The starting design is a 121-residue nanobody that sets all three CDR loops, and part of its framework, against helices and loops of the HipA N-terminal subdomain 1 domain-containing protein from Ferrimicrobium acidiphilum. All structures here are computer models, and binding effects are predicted from them rather than measured.

Target sequence: MELEVWLHGKHVAMLSENRRQLTMVYTGVAHPIGAPLVSVAMPVGAGRYSDPKVRAFFRGLLPEGEARSMLAHDFGLDESDDMGLLGVLGRDCAGALVVQPKGDRAP

Starting nanobody: QVQLVESGGALVQPGGSLRLSCAASGFTSGVQIYRWYRQAPGKEREWVAGIARSGDYKKYEDSVKGRFTISRDDARNTVYLQMNSLKPEDTAVYYCAKSILDRDGNYYSYWGQGTQVTVSS

Predicted structure:
């Protein structure tokens, strides 16, 4: 499953999961090296990040506790499915950040 | 205050099709999810399908995949459930629900009154 990461209406990264490991790759538009586009912990420069940094950041965008359980249940998702929950929350993430399934209409 | 009104339930023959509607009223903001549940007599209410407002992200219960389609019309605040290839085991009261996750992390759910679907020869 792949999700697009958008910031200020620009596609800045791809987020994917393989064998329970999250990977984020900066893509789309050119960015200054060292820019903290998505997170200060994952600056542009390395280009690719994986767990635990990626999961820590994106899980922080998701609800916790009861709200997480209810959202997962109400959408037929496993509570541990961070990628599925991110897909549900998509266009309503905090700030100018949008996470959405690959191929969806641009924000 | 959110209100939900389901419509479109009817008696249909096996193999038939039916389209359910769920009209929502009331102002809301935040993450919004629409869901369909169903409850057959003497059974627990079961989740059927869900759709997130964002990006047309959709999920279905395995027994309805390929037969049911959930869709939304944001301008009308309405969600639809297109049911094709109906079987007697699809007989149930179908409920629409709307869930909202606000910016403080609070999760609210609102339910409709249900619409009866009966699949019988």
């Amino acid at each position: 499953m792949e999700l697009e990461v958008w910031l200020h209406g620009k596609h800045v990264a791809m987020l994917s999961e393989n064998r329970r490991q999250l990977t984020m790759v900066y893509t789309g538009v050119a960015h200054p090296i060292g820019a903290p586009l998505v997170s200060v912990a994952m600056p542009v420069g390395a280009g690719r990040y994986s767990d635990p940094k990626v999961r820590a950041f994106f899980r922080g965008l998701l609800p916790e506790g009861e709200a997480r359980s209810m959202l997962a249940h109400d959408f037929g998702l496993d509570e541990s499915d961070d990628m599925g929950l991110l897909g549900v929350l998509g266009r309503d993430c905090a700030g100018a950040l949008v996470v959405q399934p690959k191929g969806d209409r641009a924000p | 205050q959110v209100q939900l009104v389901e419509s479109g339930g009817a008696l249909v023959q096996p193999g038939g099709s039916l389209r359910l509607s769920c009209a929502a009223s009331g102002f809301t903001s935040g993450v919004q999810i629409y869901r369909w549940y169903r409850q057959a007599p003497g059974k627990e209410r079961e989740w059927v399908a869900g759709i997130a407002r964002s990006g047309d992200y959709k999920k279905y219960e395995d027994s309805v995949k390929g037969r049911f389609t959930i869709s939304r019309d944001d301008a009308r605040n309405t969600v639809y459930l297109q049911m094709n290839s109906l079987k007697p085991e699809d007989t149930a009261v179908y409920y629409c629900a709307k869930s909202i996750l606000d910016r403080d992390g609070n999760y609210y759910s609102y339910w409709g009154q249900g619409t009866q679907v009966t699949v019988s020869s």

Numbering runs sequentially along each chain and follows no antibody scheme. Binder I33, A52 and Y57 cover a hydrophobic patch around target F75 and V88. Nearby, target D74 forms a salt bridge with binder R35 and hydrogen bonds with binder Y37, Y107 and, through its backbone, W47. Binder L101 rests against target P63 and L89. Each trial modifies the best design so far, called the parent sequence.

D56M/Y57F, when placed in the parent sequence, leaves predicted binding about where it was. M56 lies against target D104, which the aspartate only grazed. F57 keeps the tyrosine's partners and adds target G84, suggesting that the hydroxyl is dispensable. Neither change is kept.

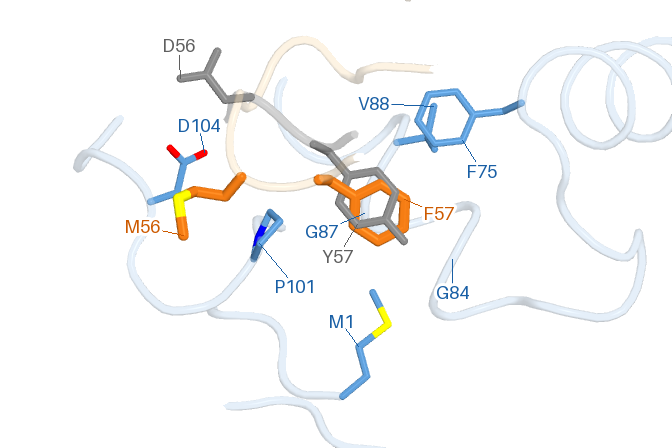
Y57F and D56M near target F75, G84, V88 and D104, with old side chains gray, new ones orange and target residues blue. Here and below, any dashes link polar atoms that lie close in one sampled model; the text goes by what most predictions agree on, which may be fewer bonds.

The I33L/G55D/Y57F mutant looks like a wash in the model. D55 gains a salt bridge to target R105, but L33 loses target L71, and the ring at 57 retains only target G87 and V88. The new charge pair may be offset by thinner packing. The parent sequence stands.

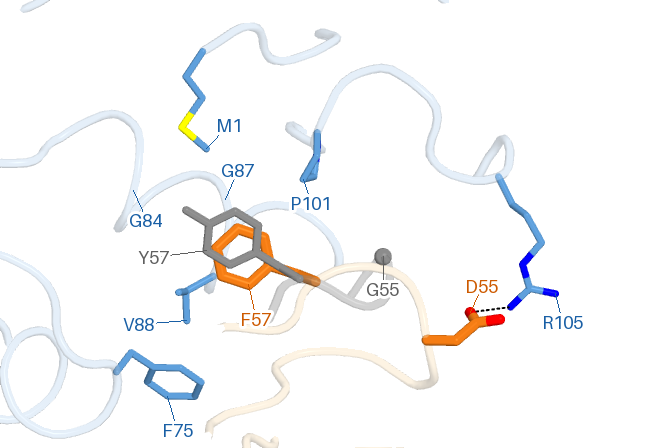
Y57F and G55D with target G87, V88, P101 and R105.

For I33L/D56M, the model reports essentially unaltered binding. Leucine, branched differently from isoleucine, keeps target V88 but gives up L71 and F75, while M56 again meets target D104. Both changes may be minor, or they may cancel, and neither is carried forward.

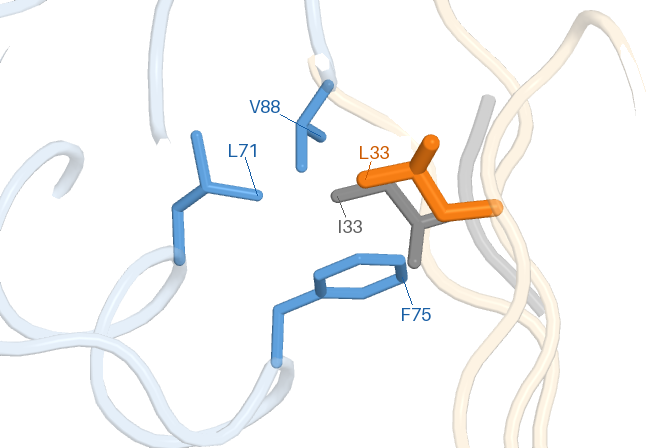
I33L beside target L71, F75 and V88.

If A52Y/R53H is made, binding is expected to be poorer. In the parent sequence, A52 sits against target V88 and R53 has no steady partner. The variant cannot be placed reliably, so its contacts are unknown, but a tyrosine may be too large for the space alanine occupies. The pair is discarded.

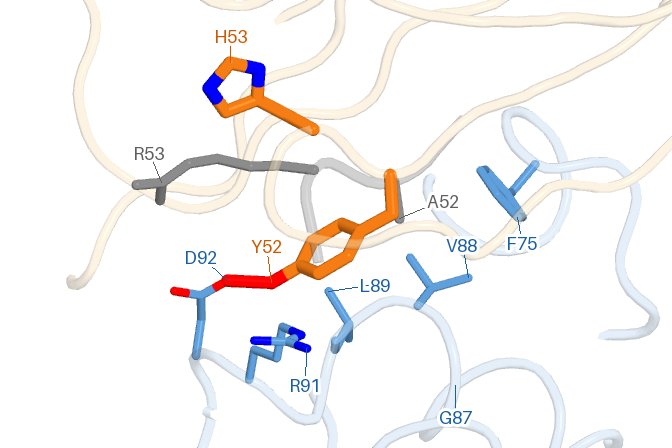
A52Y and R53H near target F75, V88, L89 and R91.

Scoring R53N/Y57Q suggests poorer predicted binding, and the parent sequence is retained. Again no dependable arrangement emerges. A flexible, polar glutamine is plausibly a poor substitute for a ring spanning target M1, F75, G87, V88 and P101, although R53N may contribute.

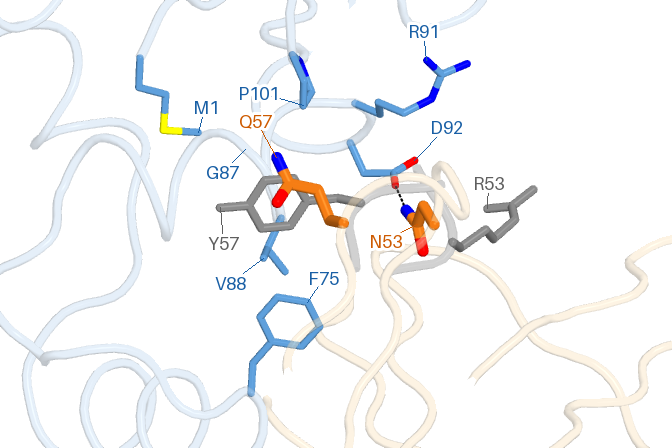
Y57Q and R53N with target M1, F75, V88, R91 and P101.

Introducing I33Q/Y57I shifts predicted binding sharply for the worse, and it is rejected. Both original side chains touch target F75 and V88. The new geometry is uncertain, but making one polar and removing the other's ring probably strips much of the cover from this patch.

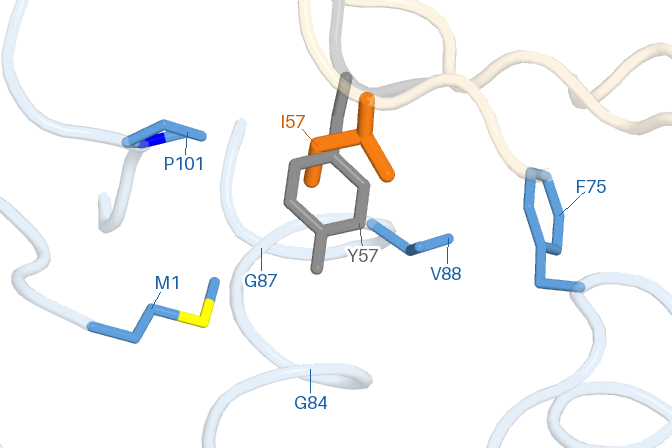
Y57I among target M1, F75, G87, V88 and P101.

The G30A/R35Q/Y57D mutant looks like a long step backward in the model and is also dropped. G30 has no stable contact to lose, whereas glutamine cannot reproduce the R35 salt bridge to target D74, and aspartate at 57 brings charge to a largely nonpolar surface. Without a trustworthy pose, both explanations remain inferences.

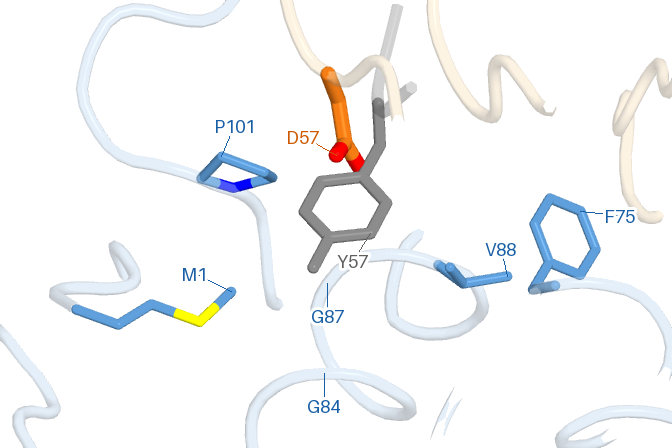
Y57D with target M1, F75, G87, V88 and P101.

For A52G/R53A/Y57F, the model predicts improved binding. G52 only brushes target F75 and V88, but A53 now makes a backbone-to-backbone hydrogen bond with V88. Removing the methyl group at 52 may let the loop approach or bend enough to form it. F57 trades target F75 for G84, while binder R35 picks up F75 and binder K59 bonds to its backbone. Some contacts disappear, including the hydrogen bond from binder Y37 to target D74. The three changes share the credit and enter the parent sequence.

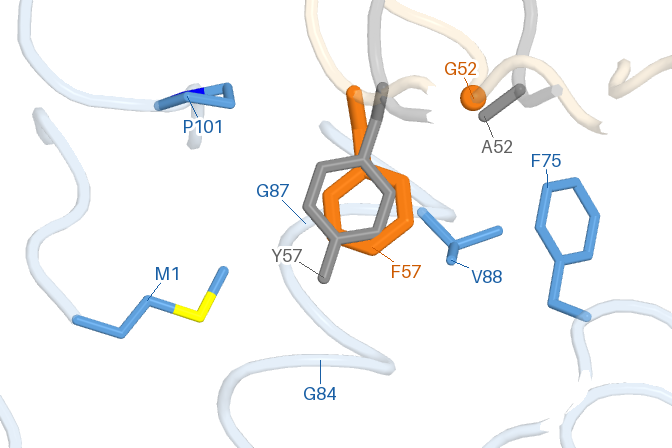
Y57F and A52G beside target F75, G84, G87, V88 and P101.

With V31I/G52A, binding is expected to be poorer than for this new parent sequence. I31 adds target D92, and the restored alanine presses on target V88, but binder A53 loses its backbone bond to V88 and binder I33 loses its contact there. This supports a need for glycine at 52, though the trial does not isolate it. Neither change is kept.

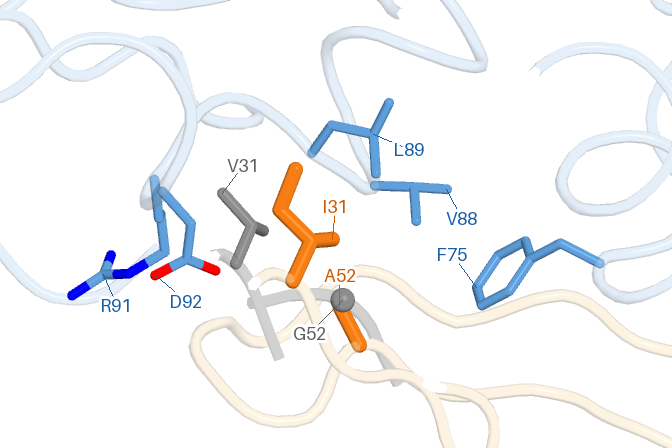
V31I and G52A near target F75, V88, L89 and D92.

Scoring V31A/Y107W points to weaker predicted binding, so the pair is set aside. A31 keeps target L89 and adds R91. Tryptophan also reaches L89 but loses target M70 and D74, including the tyrosine's hydrogen bond. Binder Y37 regains its bond to D74, yet binder K59 releases the backbone of target F75 and G76. The lost bonds may outweigh the gains.

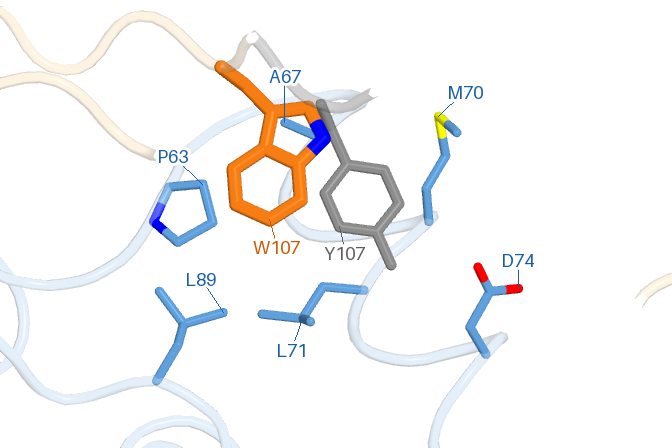
Y107W among target A67, M70, L71, D74 and L89.

G50F/K59M/L101F, placed in the parent sequence, shifts predicted binding very unfavorably and is rejected. The model finds no convincing placement. Methionine lacks the amino group with which K59 can bond to the target backbone, and phenylalanine may crowd either position 50, beside target F75, or position 101, against target P63 and L89.

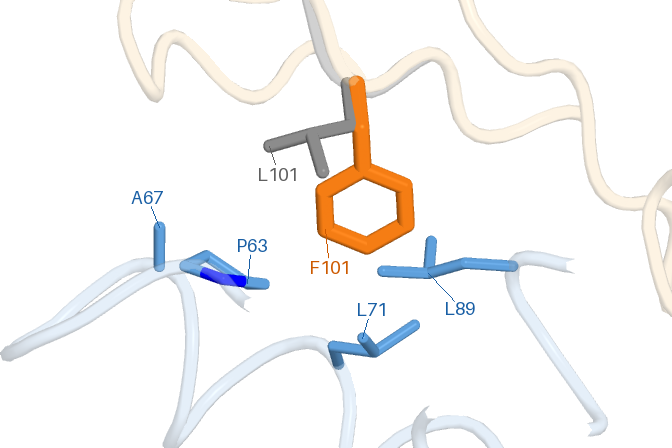
L101F, laid onto the earlier design's pose, with target P63, A67, L71 and L89.

The R35K/F57S/Y107R mutant looks like a major setback in the model and is not adopted. Its pose is unresolved, but it replaces two partners of target D74 and removes two aromatic rings. Offering D74 other positive side chains apparently cannot make up for those losses.

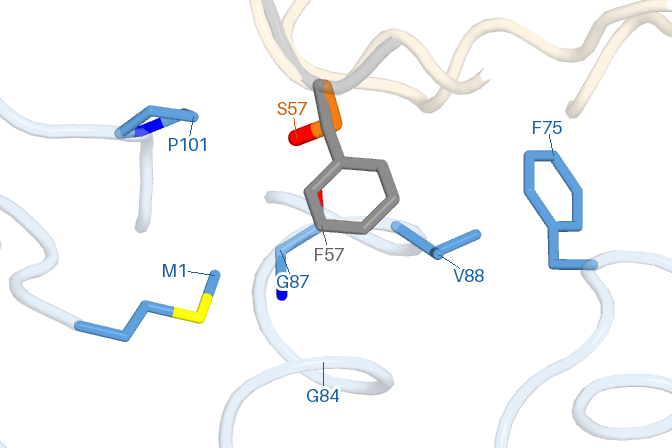
F57S, superimposed on the earlier design's pose, with target M1, G84, G87, V88 and P101.

For R35T/G50V, the model predicts severely impaired binding, and the parent sequence stays. No reliable contacts are available for the variant. Threonine is short and uncharged, so it cannot replace the salt bridge to target D74, and valine may intrude where G50 just grazes target F75.

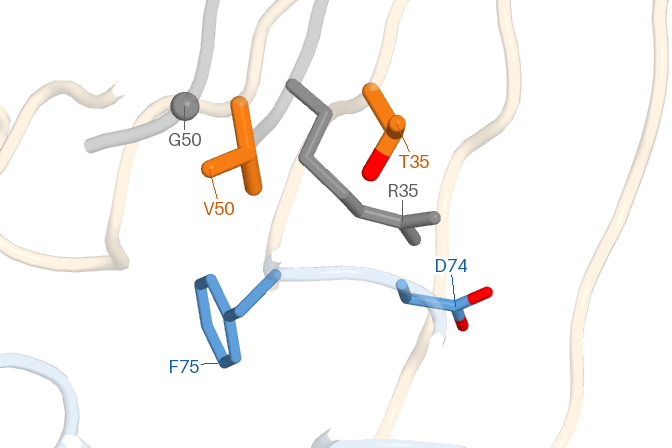
R35T and G50V beside target D74 and F75.

If I51M/K59T is made, binding is expected to be far poorer. I51 only skims target F75, whereas K59 bonds to the backbone of F75 and G76, probably beyond a threonine's reach. Methionine could also disturb the loop, and the uncertain pose cannot separate these possibilities. Both changes are dropped.

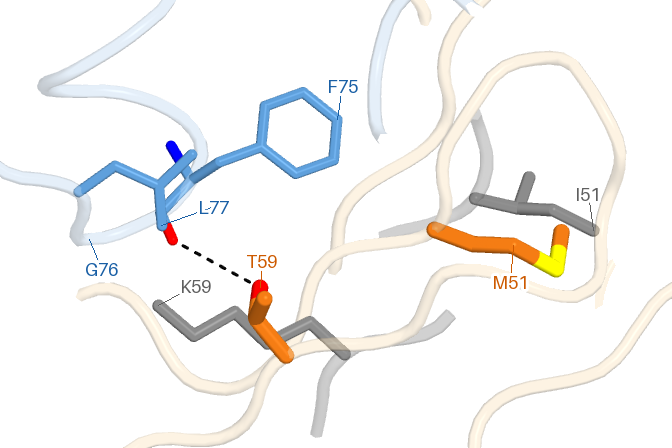
K59T and I51M near target F75, G76 and L77.

Scoring G55D/D56M suggests better predicted binding. D55 forms a salt bridge with target R105, while M56 removes a negative charge close to target D104 and lies along target P101, G103 and R105. In effect, the acid moves from a repelling neighbor to an attracting one. Each change appeared earlier in neutral combinations, so the benefit may depend on pairing them or on the remodeled CDR2. Both join the parent sequence.

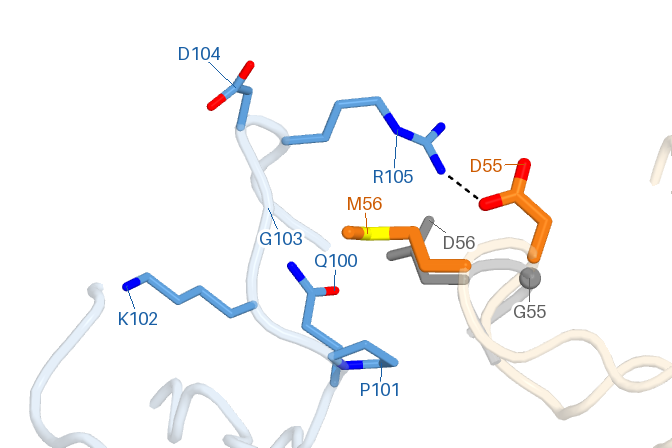
D56M and G55D along the target segment from Q100 to R105.

Adding V31I/S54V shifts predicted binding favorably, and both changes are kept. I31 extends from target L89 to R91 and C93. Where serine made only glancing contact, V54 settles against target G90 and Q100, although binder M56 loses target P101. The extra nonpolar bulk probably fills out the interface. Since V31I also appeared in the unfavorable pair with G52A, its own contribution is unclear.

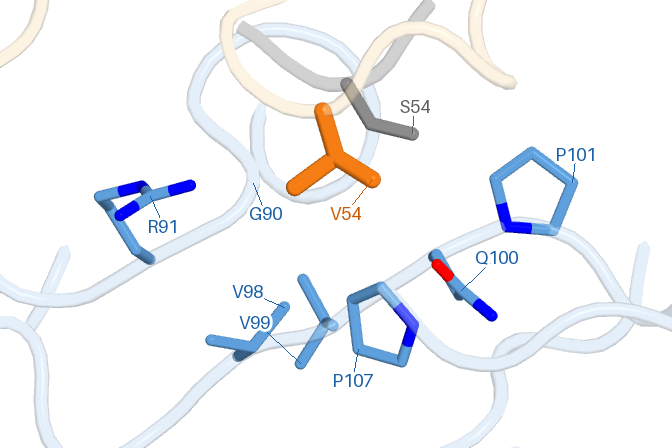
S54V with target G90, R91, Q100 and P101.

The best design overall carries V31I/A52G/R53A/S54V/G55D/D56M/Y57F. It is predicted to bind far better than the starting design, with moderate confidence in the modeled interface.

Final nanobody: QVQLVESGGALVQPGGSLRLSCAASGFTSGIQIYRWYRQAPGKEREWVAGIGAVDMFKKYEDSVKGRFTISRDDARNTVYLQMNSLKPEDTAVYYCAKSILDRDGNYYSYWGQGTQVTVSS

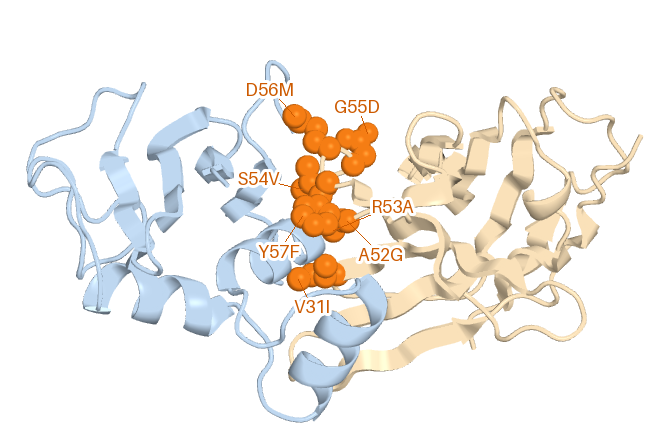
The whole final complex, with the target pale blue, the binder pale orange and side chains that differ from the start as orange spheres.

The predictions favor a binder that holds target D74 with R35, Y107 and W47, and bonds to the adjacent target backbone with K59. The target's hydrophobic surface suits aliphatic side chains at binder positions 31, 33 and 101 and an aromatic ring at 57. In CDR2, they favor small residues at 52 and 53, which appear to permit the backbone bond to target V88, followed by valine at 54, an acid at 55 facing target R105, and uncharged methionine at 56. Because every trial combines changes, these individual preferences are inferred. On that evidence, the things to avoid are bulk at binder positions 50 and 52, a nonaromatic residue at 57, negative charge beside target D104, and replacement of binder R35, K59 or Y107.